Shaping a nanobody against a NusA N-terminal domain

The surface covered by this nanobody comprised one face of a helix, the neighbouring strands and their loops, with charged and nonpolar side chains intermixed. It belonged to a transcription factor NusA N-terminal domain-containing protein from an Actinomycetota bacterium. Every structure and binding outcome here was computed, and none was measured.

Target sequence: MKLGSDIKQAIESLALDKGVDVDSMYEALVSAFRSAYMRIPGAAEEARVTLDPDSGEITVYAQELDVDGNVIKEWEPDISDSDLEE

Starting nanobody: QVQLQESGGGLVQAGDSLRLSCAASGRTRSIYIMGWFRQAPGKEREFVAGIYSYIVRTHYADFVKGRFTISRDNVKNTVYLQMNSLKPEDTAVYYCAASTGPPSGLSESEFDYWGQGTQVTVSS

Predicted structure:
Amino acid sequence: MKLGSDIKQAIESLALDKGVDVDSMYEALVSAFRSAYMRIPGAAEEARVTLDPDSGEITVYAQELDVDGNVIKEWEPDISDSDLEE
Amino acid sequence: QVQLQESGGGLVQAGDSLRLSCAASGRTRSIYIMGWFRQAPGKEREFVAGIYSYIVRTHYADFVKGRFTISRDNVKNTVYLQMNSLKPEDTAVYYCAASTGPPSGLSESEFDYWGQGTQVTVSS
Repeated sequence: MKLGSDIKQAIESLALDKGVDVDSMYEALVSAFRSAYMRIPGAAEEARVTLDPDSGEITVYAQELDVDGNVIKEWEPDISDSDLEE
Repeated sequence: QVQLQESGGGLVQAGDSLRLSCAASGRTRSIYIMGWFRQAPGKEREFVAGIYSYIVRTHYADFVKGRFTISRDNVKNTVYLQMNSLKPEDTAVYYCAASTGPPSGLSESEFDYWGQGTQVTVSS
């Protein structure tokens, strides 16, 4: 999945407008993507999401944890880009 | 609640390397940034390096100049600071810190949780 260039430009412009660090704005955005994944019916109970700010690449990893919080299983779920976009 | 425990400090000679570890526990999924600060005697605490939880990005203070590398092991919820080419002026207590609110930057005030610190001493 990849952020469109228009969205990247809007986020960077908003960060400048509000005087917020651009990387902090992206960090908050990726947190929102994880929350959206968690709302999909049949989603795993846990997930990890990453964004590379330079490429715009977004990756979602569904996770299964043990009782101590260690990842014991991780996979890329079958979800569409539209399910993750706001 | 997030708990942070540093380890790996010690006494080394100039030019040596040292790796610090910071193990995070508790509500670690609420962490946006983990980072390292340091405080030399009589000095203000200063930012050293930071790593974001969600984006693939790291930040370093200017004085690092490529000598230190921050990294993360997501399985262990542990952040590392690899310190190479150590100088006597790197002598300080090194603190691990975490930000759990959406950050607006990397200043000390952005970090909610702090470790107890680990002493690094670099002799000439």

Residues were numbered sequentially along each chain, without an antibody numbering scheme. Each design was made from, and compared with, the best so far, called the baseline.

The first design, R29N/Y32R/R57K, altered two binder positions in the CDR1 loop and one in CDR2. The old residues had no assignable contacts, because the starting nanobody could not be placed reliably. Owing to these changes, the predicted complex strengthened, and this became the baseline. Arg32 and Lys57 formed salt bridges with target Glu27 and Asp23, while Asn29 grazed target Gln63 and Val71. Positive charges plausibly suited the acidic helix, though no change was tested alone.

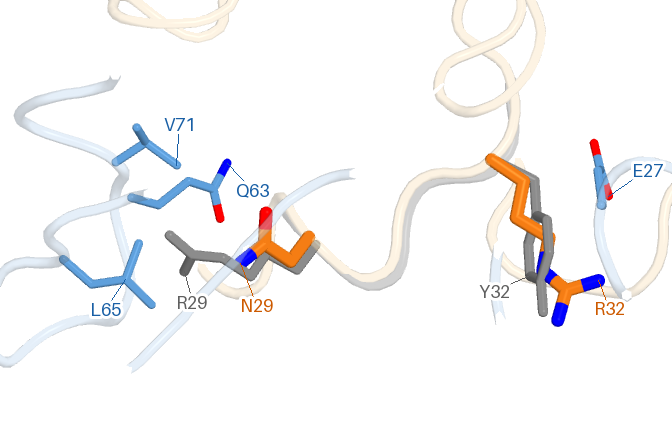
R29N/Y32R near target Glu27, Gln63 and Val71, with the old binder laid onto the new pose, old side chains gray, new ones orange and target residues blue. In every panel, a dashed line is a polar contact in that particular model; the text goes by what most predictions agree on, which may be fewer bonds.

Y54E replaced a CDR2 tyrosine that lay against target Val30 and shared a backbone hydrogen bond with target Leu51. Once it was adopted, the modelled binder held more loosely. No dependable pose remained, leaving no contacts to explain why this baseline tolerated glutamate poorly.

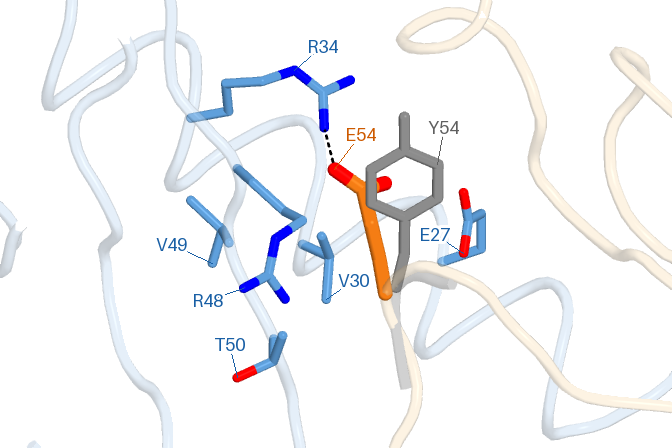
Y54E beside target Glu27, Val30 and Arg34.

S53G/Y54F changed the same tyrosine and its neighbour Ser53, which brushed target Arg48 and Thr50. With this pair, the binder was expected to bind about as tightly, so the baseline stayed. Phe54 kept the backbone bond and leaned on target Glu27, suggesting that the tyrosine hydroxyl was dispensable.

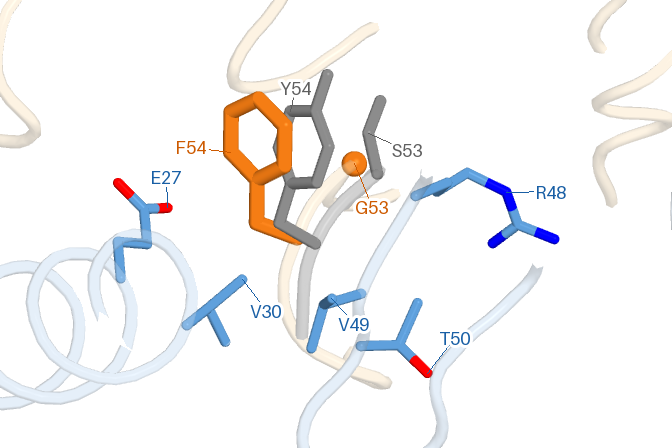
S53G/Y54F near target Glu27, Val30 and Thr50.

S53P/Y54M replaced those two residues again, Ser53 beside the target's strand and Tyr54 against its Val30. One would have expected this variant to bind far more weakly than the baseline. It could not be positioned with confidence. Proline restricts the backbone and may have distorted CDR2, but its effect was inseparable from methionine's.

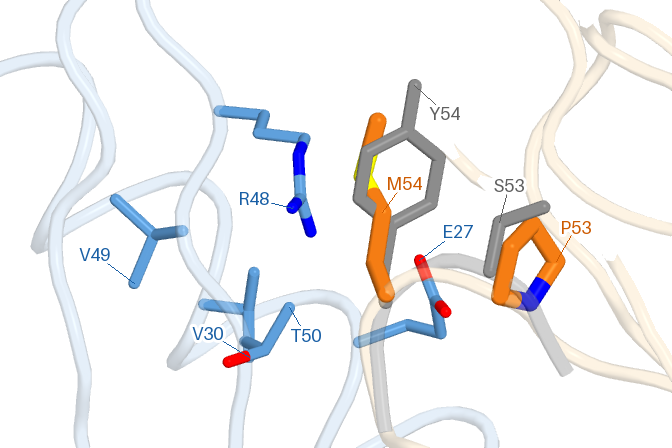
S53P/Y54M near target Val30, Arg48 and Thr50.

Y52G removed a CDR2 ring that only skimmed target Asp23 and Glu27. Owing to this change, the computed complex strengthened, giving a new baseline. Gly52 made no lasting contact, but binder Ile55 reached target Leu51, Asn29 hydrogen-bonded to target Gln63, and Arg27 bonded to the backbone of target Asp68. Although some CDR2 packing was lost, removing the ring probably let the loops settle differently.

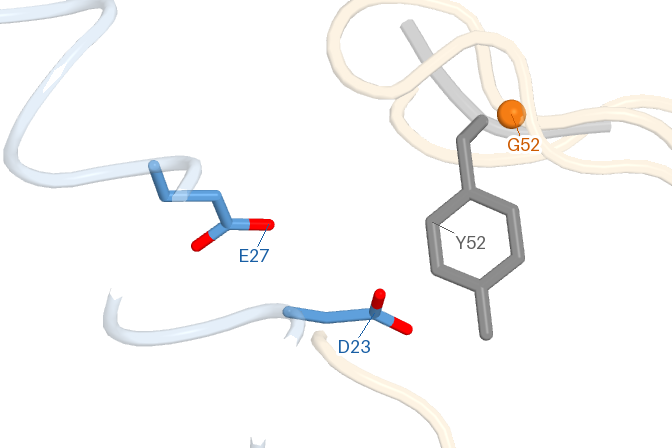
Y52G opposite target Asp23 and Glu27.

K57R exchanged a binder lysine that paired with target Asp23 and rested on target Pro53. Once arginine was restored, predicted binding tightened, and the change was kept. Arg57 retained both interactions and also packed against Asp23, perhaps helped by its broad, flat charged group. Binder Ile55 regained contact with Asp23, and Gly26 formed a backbone bond with target Val71.

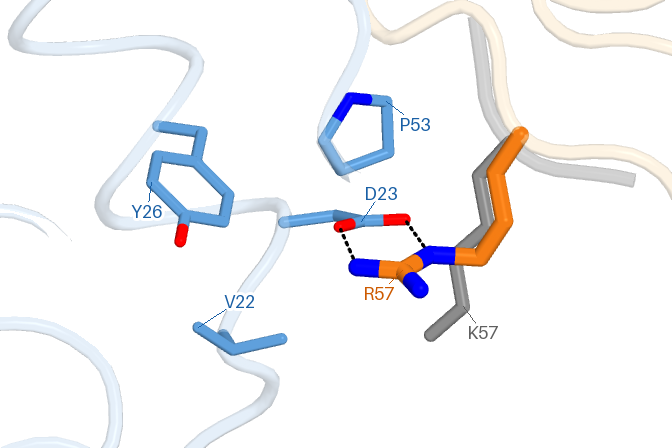
K57R beside target Asp23 and Pro53.

Y54W/I55L altered binder Tyr54, now against target Arg48, and Ile55, which nestled among target Asp23, Tyr26, Glu27, Leu51 and Pro53. With both changes, the binder was expected to bind far less tightly. Leu55 kept the same neighbours and Trp54 met target Glu27 and Val30, but binder framework residues Asn74 and Val75 lost target Tyr61. The larger ring or altered branching may have tilted the nanobody.

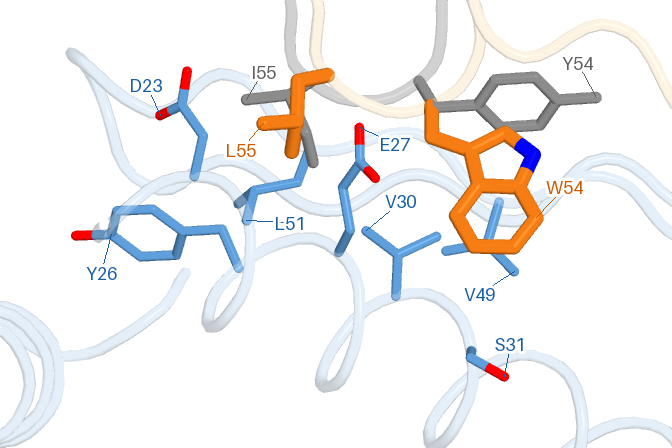
Y54W/I55L near target Tyr26, Glu27, Val30 and Leu51.

I55A shortened that same enclosed isoleucine on its own. One would have expected much weaker binding than the baseline's. Ala55 reached only target Tyr26, and the binder's backbone bond to target Val71 disappeared. A methyl group was probably too small to fill the space between helix and strand.

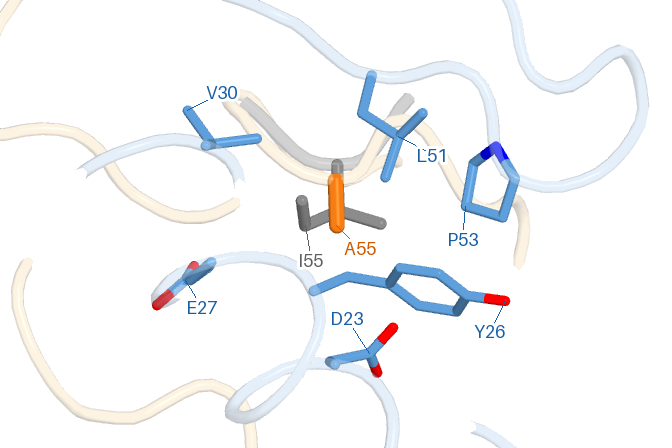
I55A among target Asp23, Tyr26, Leu51 and Pro53.

T28W/R32H changed CDR1, where Thr28 lightly touched target Val71 and Arg32 paired with target Glu27. Owing to these changes, the predicted complex weakened. Trp28 spread over target Arg48, Val71 and Glu74, but His32 made only slight contact with Glu27. The added packing may not have repaid the lost salt bridge, though neither change was isolated.

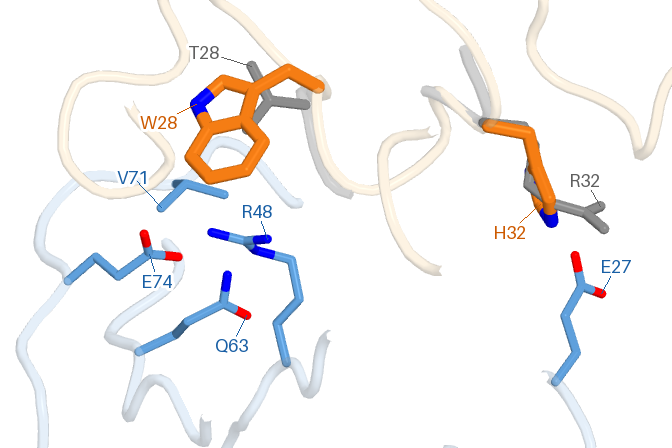
T28W/R32H near target Glu27, Arg48, Val71 and Glu74.

R27I/N29Y/R57K replaced the binder residues bonded to target Asp68, Gln63 and Asp23, respectively. Once they were exchanged, the modelled binder held far more loosely and had no credible pose. Disturbing polar contacts in both loops was a likely cause, and lysine had already fared worse than arginine at position 57.

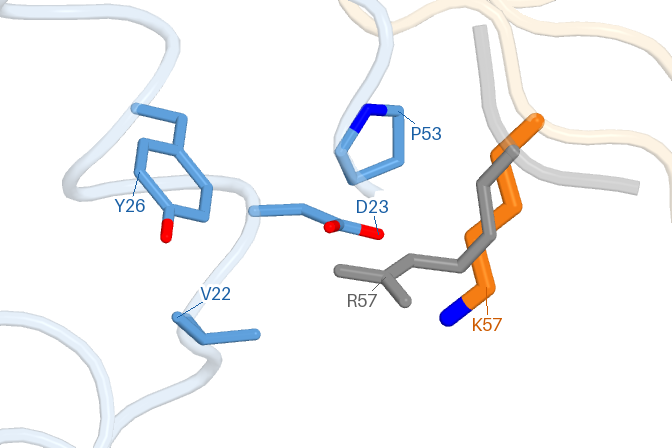
R57K beside target Asp23 and Pro53.

Y54E/V56M changed binder Tyr54, which lay against target Arg48, and Val56, which covered target Thr50 and Leu51. Both made backbone bonds with Leu51. With this pair, the binder was expected to bind more tightly, and it became the baseline. Both backbone bonds survived, Met56 rested on Thr50, and Glu54 met target Val30. Yet Glu54 also approached the like-charged target Glu27, and binder Arg32 lost its salt bridge, so the contacts did not explain the gain. Since Y54E alone had hurt earlier, Met56 or the intervening changes probably mattered.

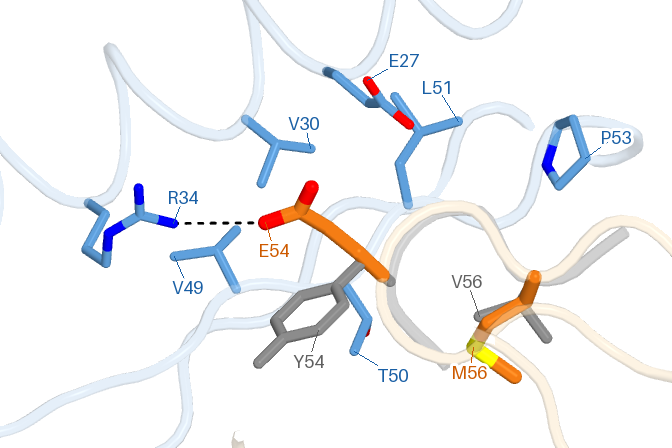
Y54E/V56M near target Glu27, Val30, Thr50 and Leu51.

G26P/R27K/M56L replaced binder Gly26 and Arg27, bonded to the backbones of target Val71 and Asp68, and Met56, which lay on target Thr50. One would have expected tighter binding, and all three were carried forward. Pro26 sat against target Asn70, while Lys27 took over the Val71 backbone bond and formed a salt bridge with target Glu74. Leu56 spanned target Thr50, Leu51 and Asp52. Binder Asn74 also bonded to Glu74, and Arg72 escaped a like-charge encounter with target Arg48. Any of these could have contributed.

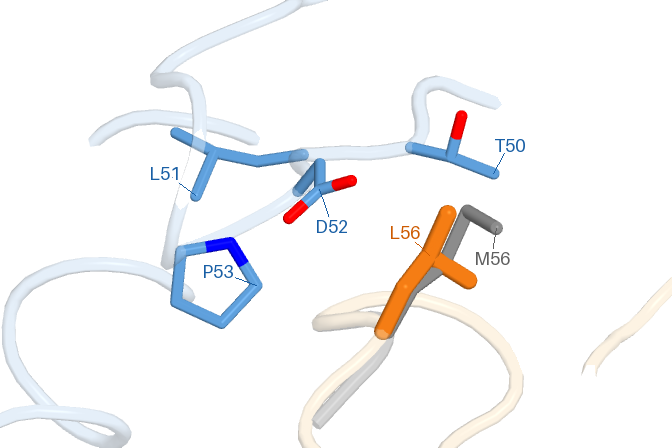
M56L along target Thr50, Leu51 and Asp52.

N29K replaced a binder asparagine that leaned on target Arg48 and hydrogen-bonded to target Gln63. Owing to this change, the computed complex weakened. Lys29 found target Glu46 and the backbone of Ala47 but came close to target Arg34, while binder Lys27 neared target Arg48. Repulsion and the lost Gln63 bond probably outweighed the new salt bridge.

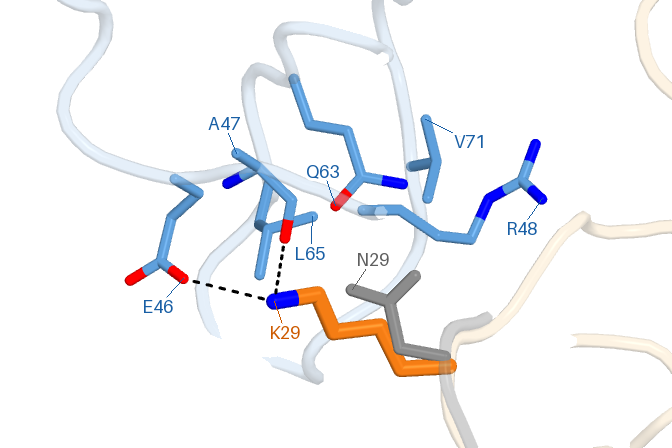
N29K near target Glu46, Arg48 and Gln63.

R32E/E54D/R57S altered three binder residues facing the helix: Arg32 grazing target Glu27, Glu54 against target Val30, and Arg57 paired with target Asp23. Once these were adopted, predicted binding became far looser, with no trustworthy pose. Removing two positive charges and adding a negative one presumably clashed with the acidic helix.

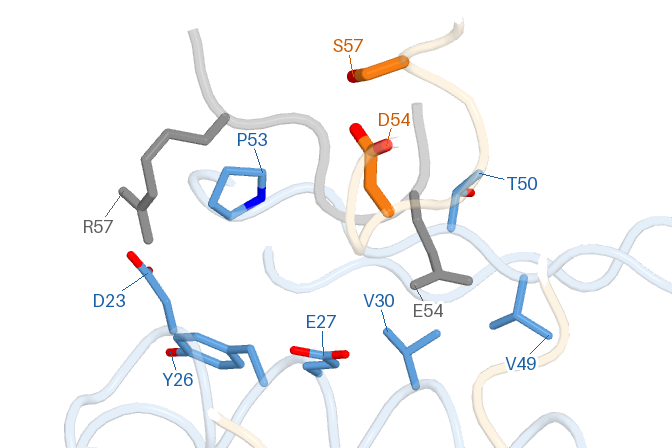
E54D/R57S near target Asp23, Glu27 and Val30.

T28Y/L56G changed binder Thr28, which brushed target Asn70, and Leu56, which ran along the target's strand. With this pair, the binder was expected to bind far less tightly, and its placement became uncertain. Glycine would have removed packing and loosened the backbone bonded to target Leu51, though the tyrosine may also have interfered.

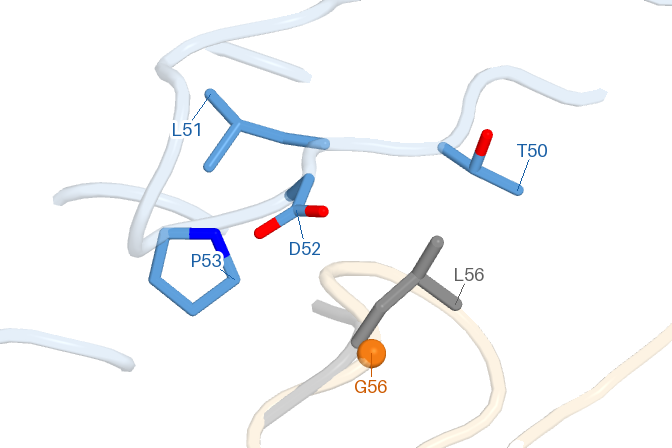
L56G by target Thr50, Leu51 and Asp52, with the variant laid onto the earlier design's pose.

K27L replaced the binder lysine that contacted target Val71 and paired with target Glu74. One would have expected this variant to bind more weakly. Leu27 preserved the packing and backbone bond at Val71, but the salt bridge vanished, as did binder Asn74's bond to Glu74. The charge therefore appeared useful.

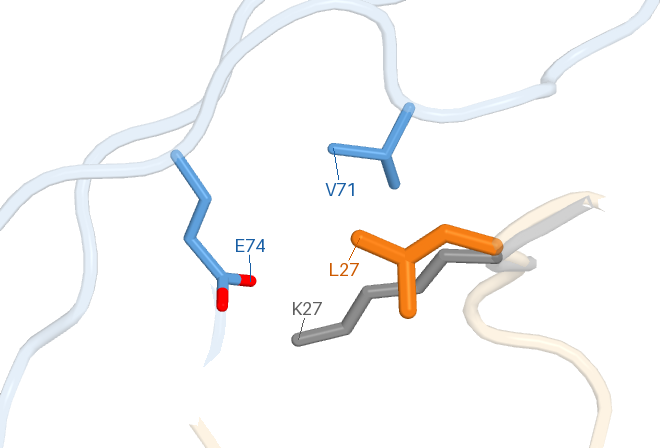
K27L beside target Val71 and Glu74.

P26F/I55M/L56Y replaced binder Pro26 at target Asn70, Ile55 against the helix and Leu56 on the strand. Owing to these changes, the predicted complex weakened greatly, and no reliable pose emerged. Larger or more flexible side chains may have spoiled the fit, but no single culprit could be identified.

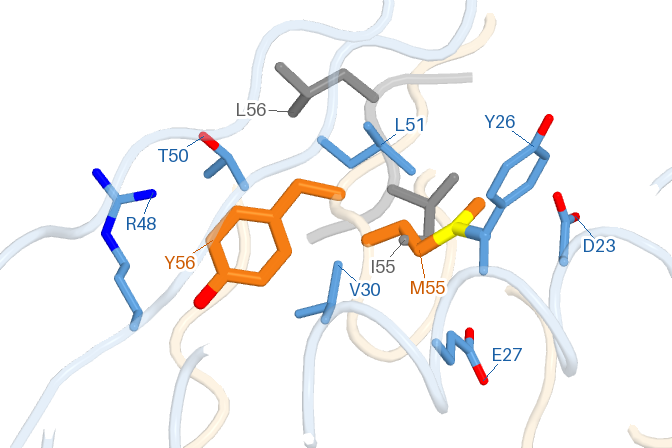
I55M/L56Y near target Tyr26, Thr50 and Leu51.

P26I exchanged only the binder proline resting on target Asn70. Once it was adopted, the modelled binder held more loosely. Ile26 still touched Asn70, but binder Asn29 lost target Arg48, and Asn74 lost target Tyr61 and Glu74. Proline's rigidity had probably helped position the surrounding residues.

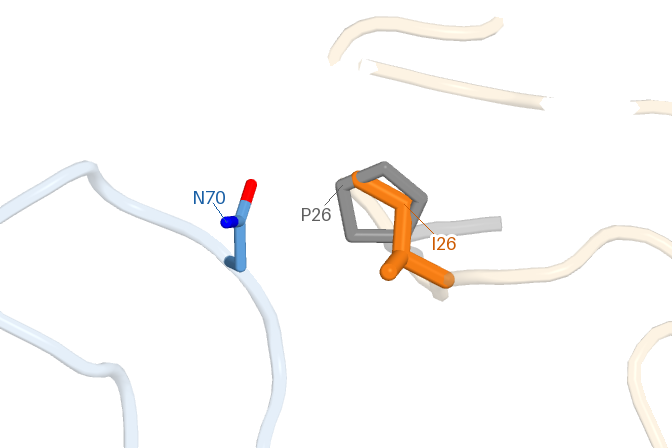
P26I beside target Asn70.

The best design overall was the one produced by G26P/R27K/M56L. It had a confidently modelled interface and far better predicted binding than the start, from which it differed by G26P/R27K/R29N/Y32R/Y52G/Y54E/V56L.

Final nanobody: QVQLQESGGGLVQAGDSLRLSCAASPKTNSIRIMGWFRQAPGKEREFVAGIGSEILRTHYADFVKGRFTISRDNVKNTVYLQMNSLKPEDTAVYYCAASTGPPSGLSESEFDYWGQGTQVTVSS

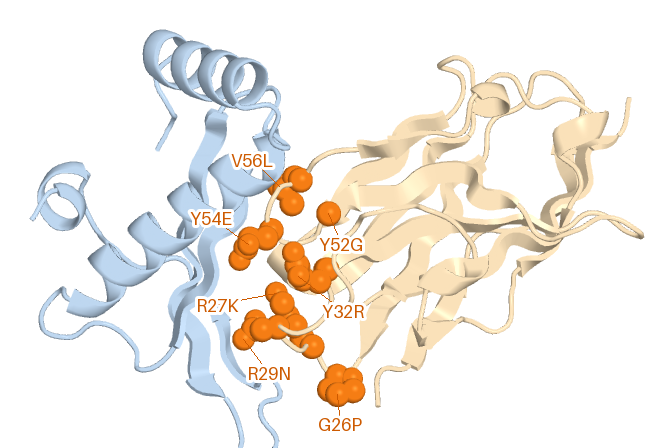
The final complex, with the target pale blue, the binder pale orange and side chains differing from the start as orange spheres.

The predictions favored a CDR2 that gripped both helix and strand. Binder position 55 wanted isoleucine against target Tyr26 and Pro53, and position 57 wanted arginine for target Asp23. Positions 54 and 56 made backbone bonds with target Leu51, with a medium nonpolar side chain such as leucine at 56, while the preference at 54 depended on context. Glycine served better than tyrosine at 52.

In the binder's CDR1, the predictions favored rigid proline at 26, lysine at 27 for target Glu74, and neutral asparagine at 29 for target Gln63, supported by framework Asn74 against target Tyr61. They disfavored shrinking position 55, placing lysine at 29 near the target's arginines, and removing the positive charge at 27. Combinations that put glycine at 56, aromatic rings at 28, or stripped the arginines facing the acidic helix also fared poorly.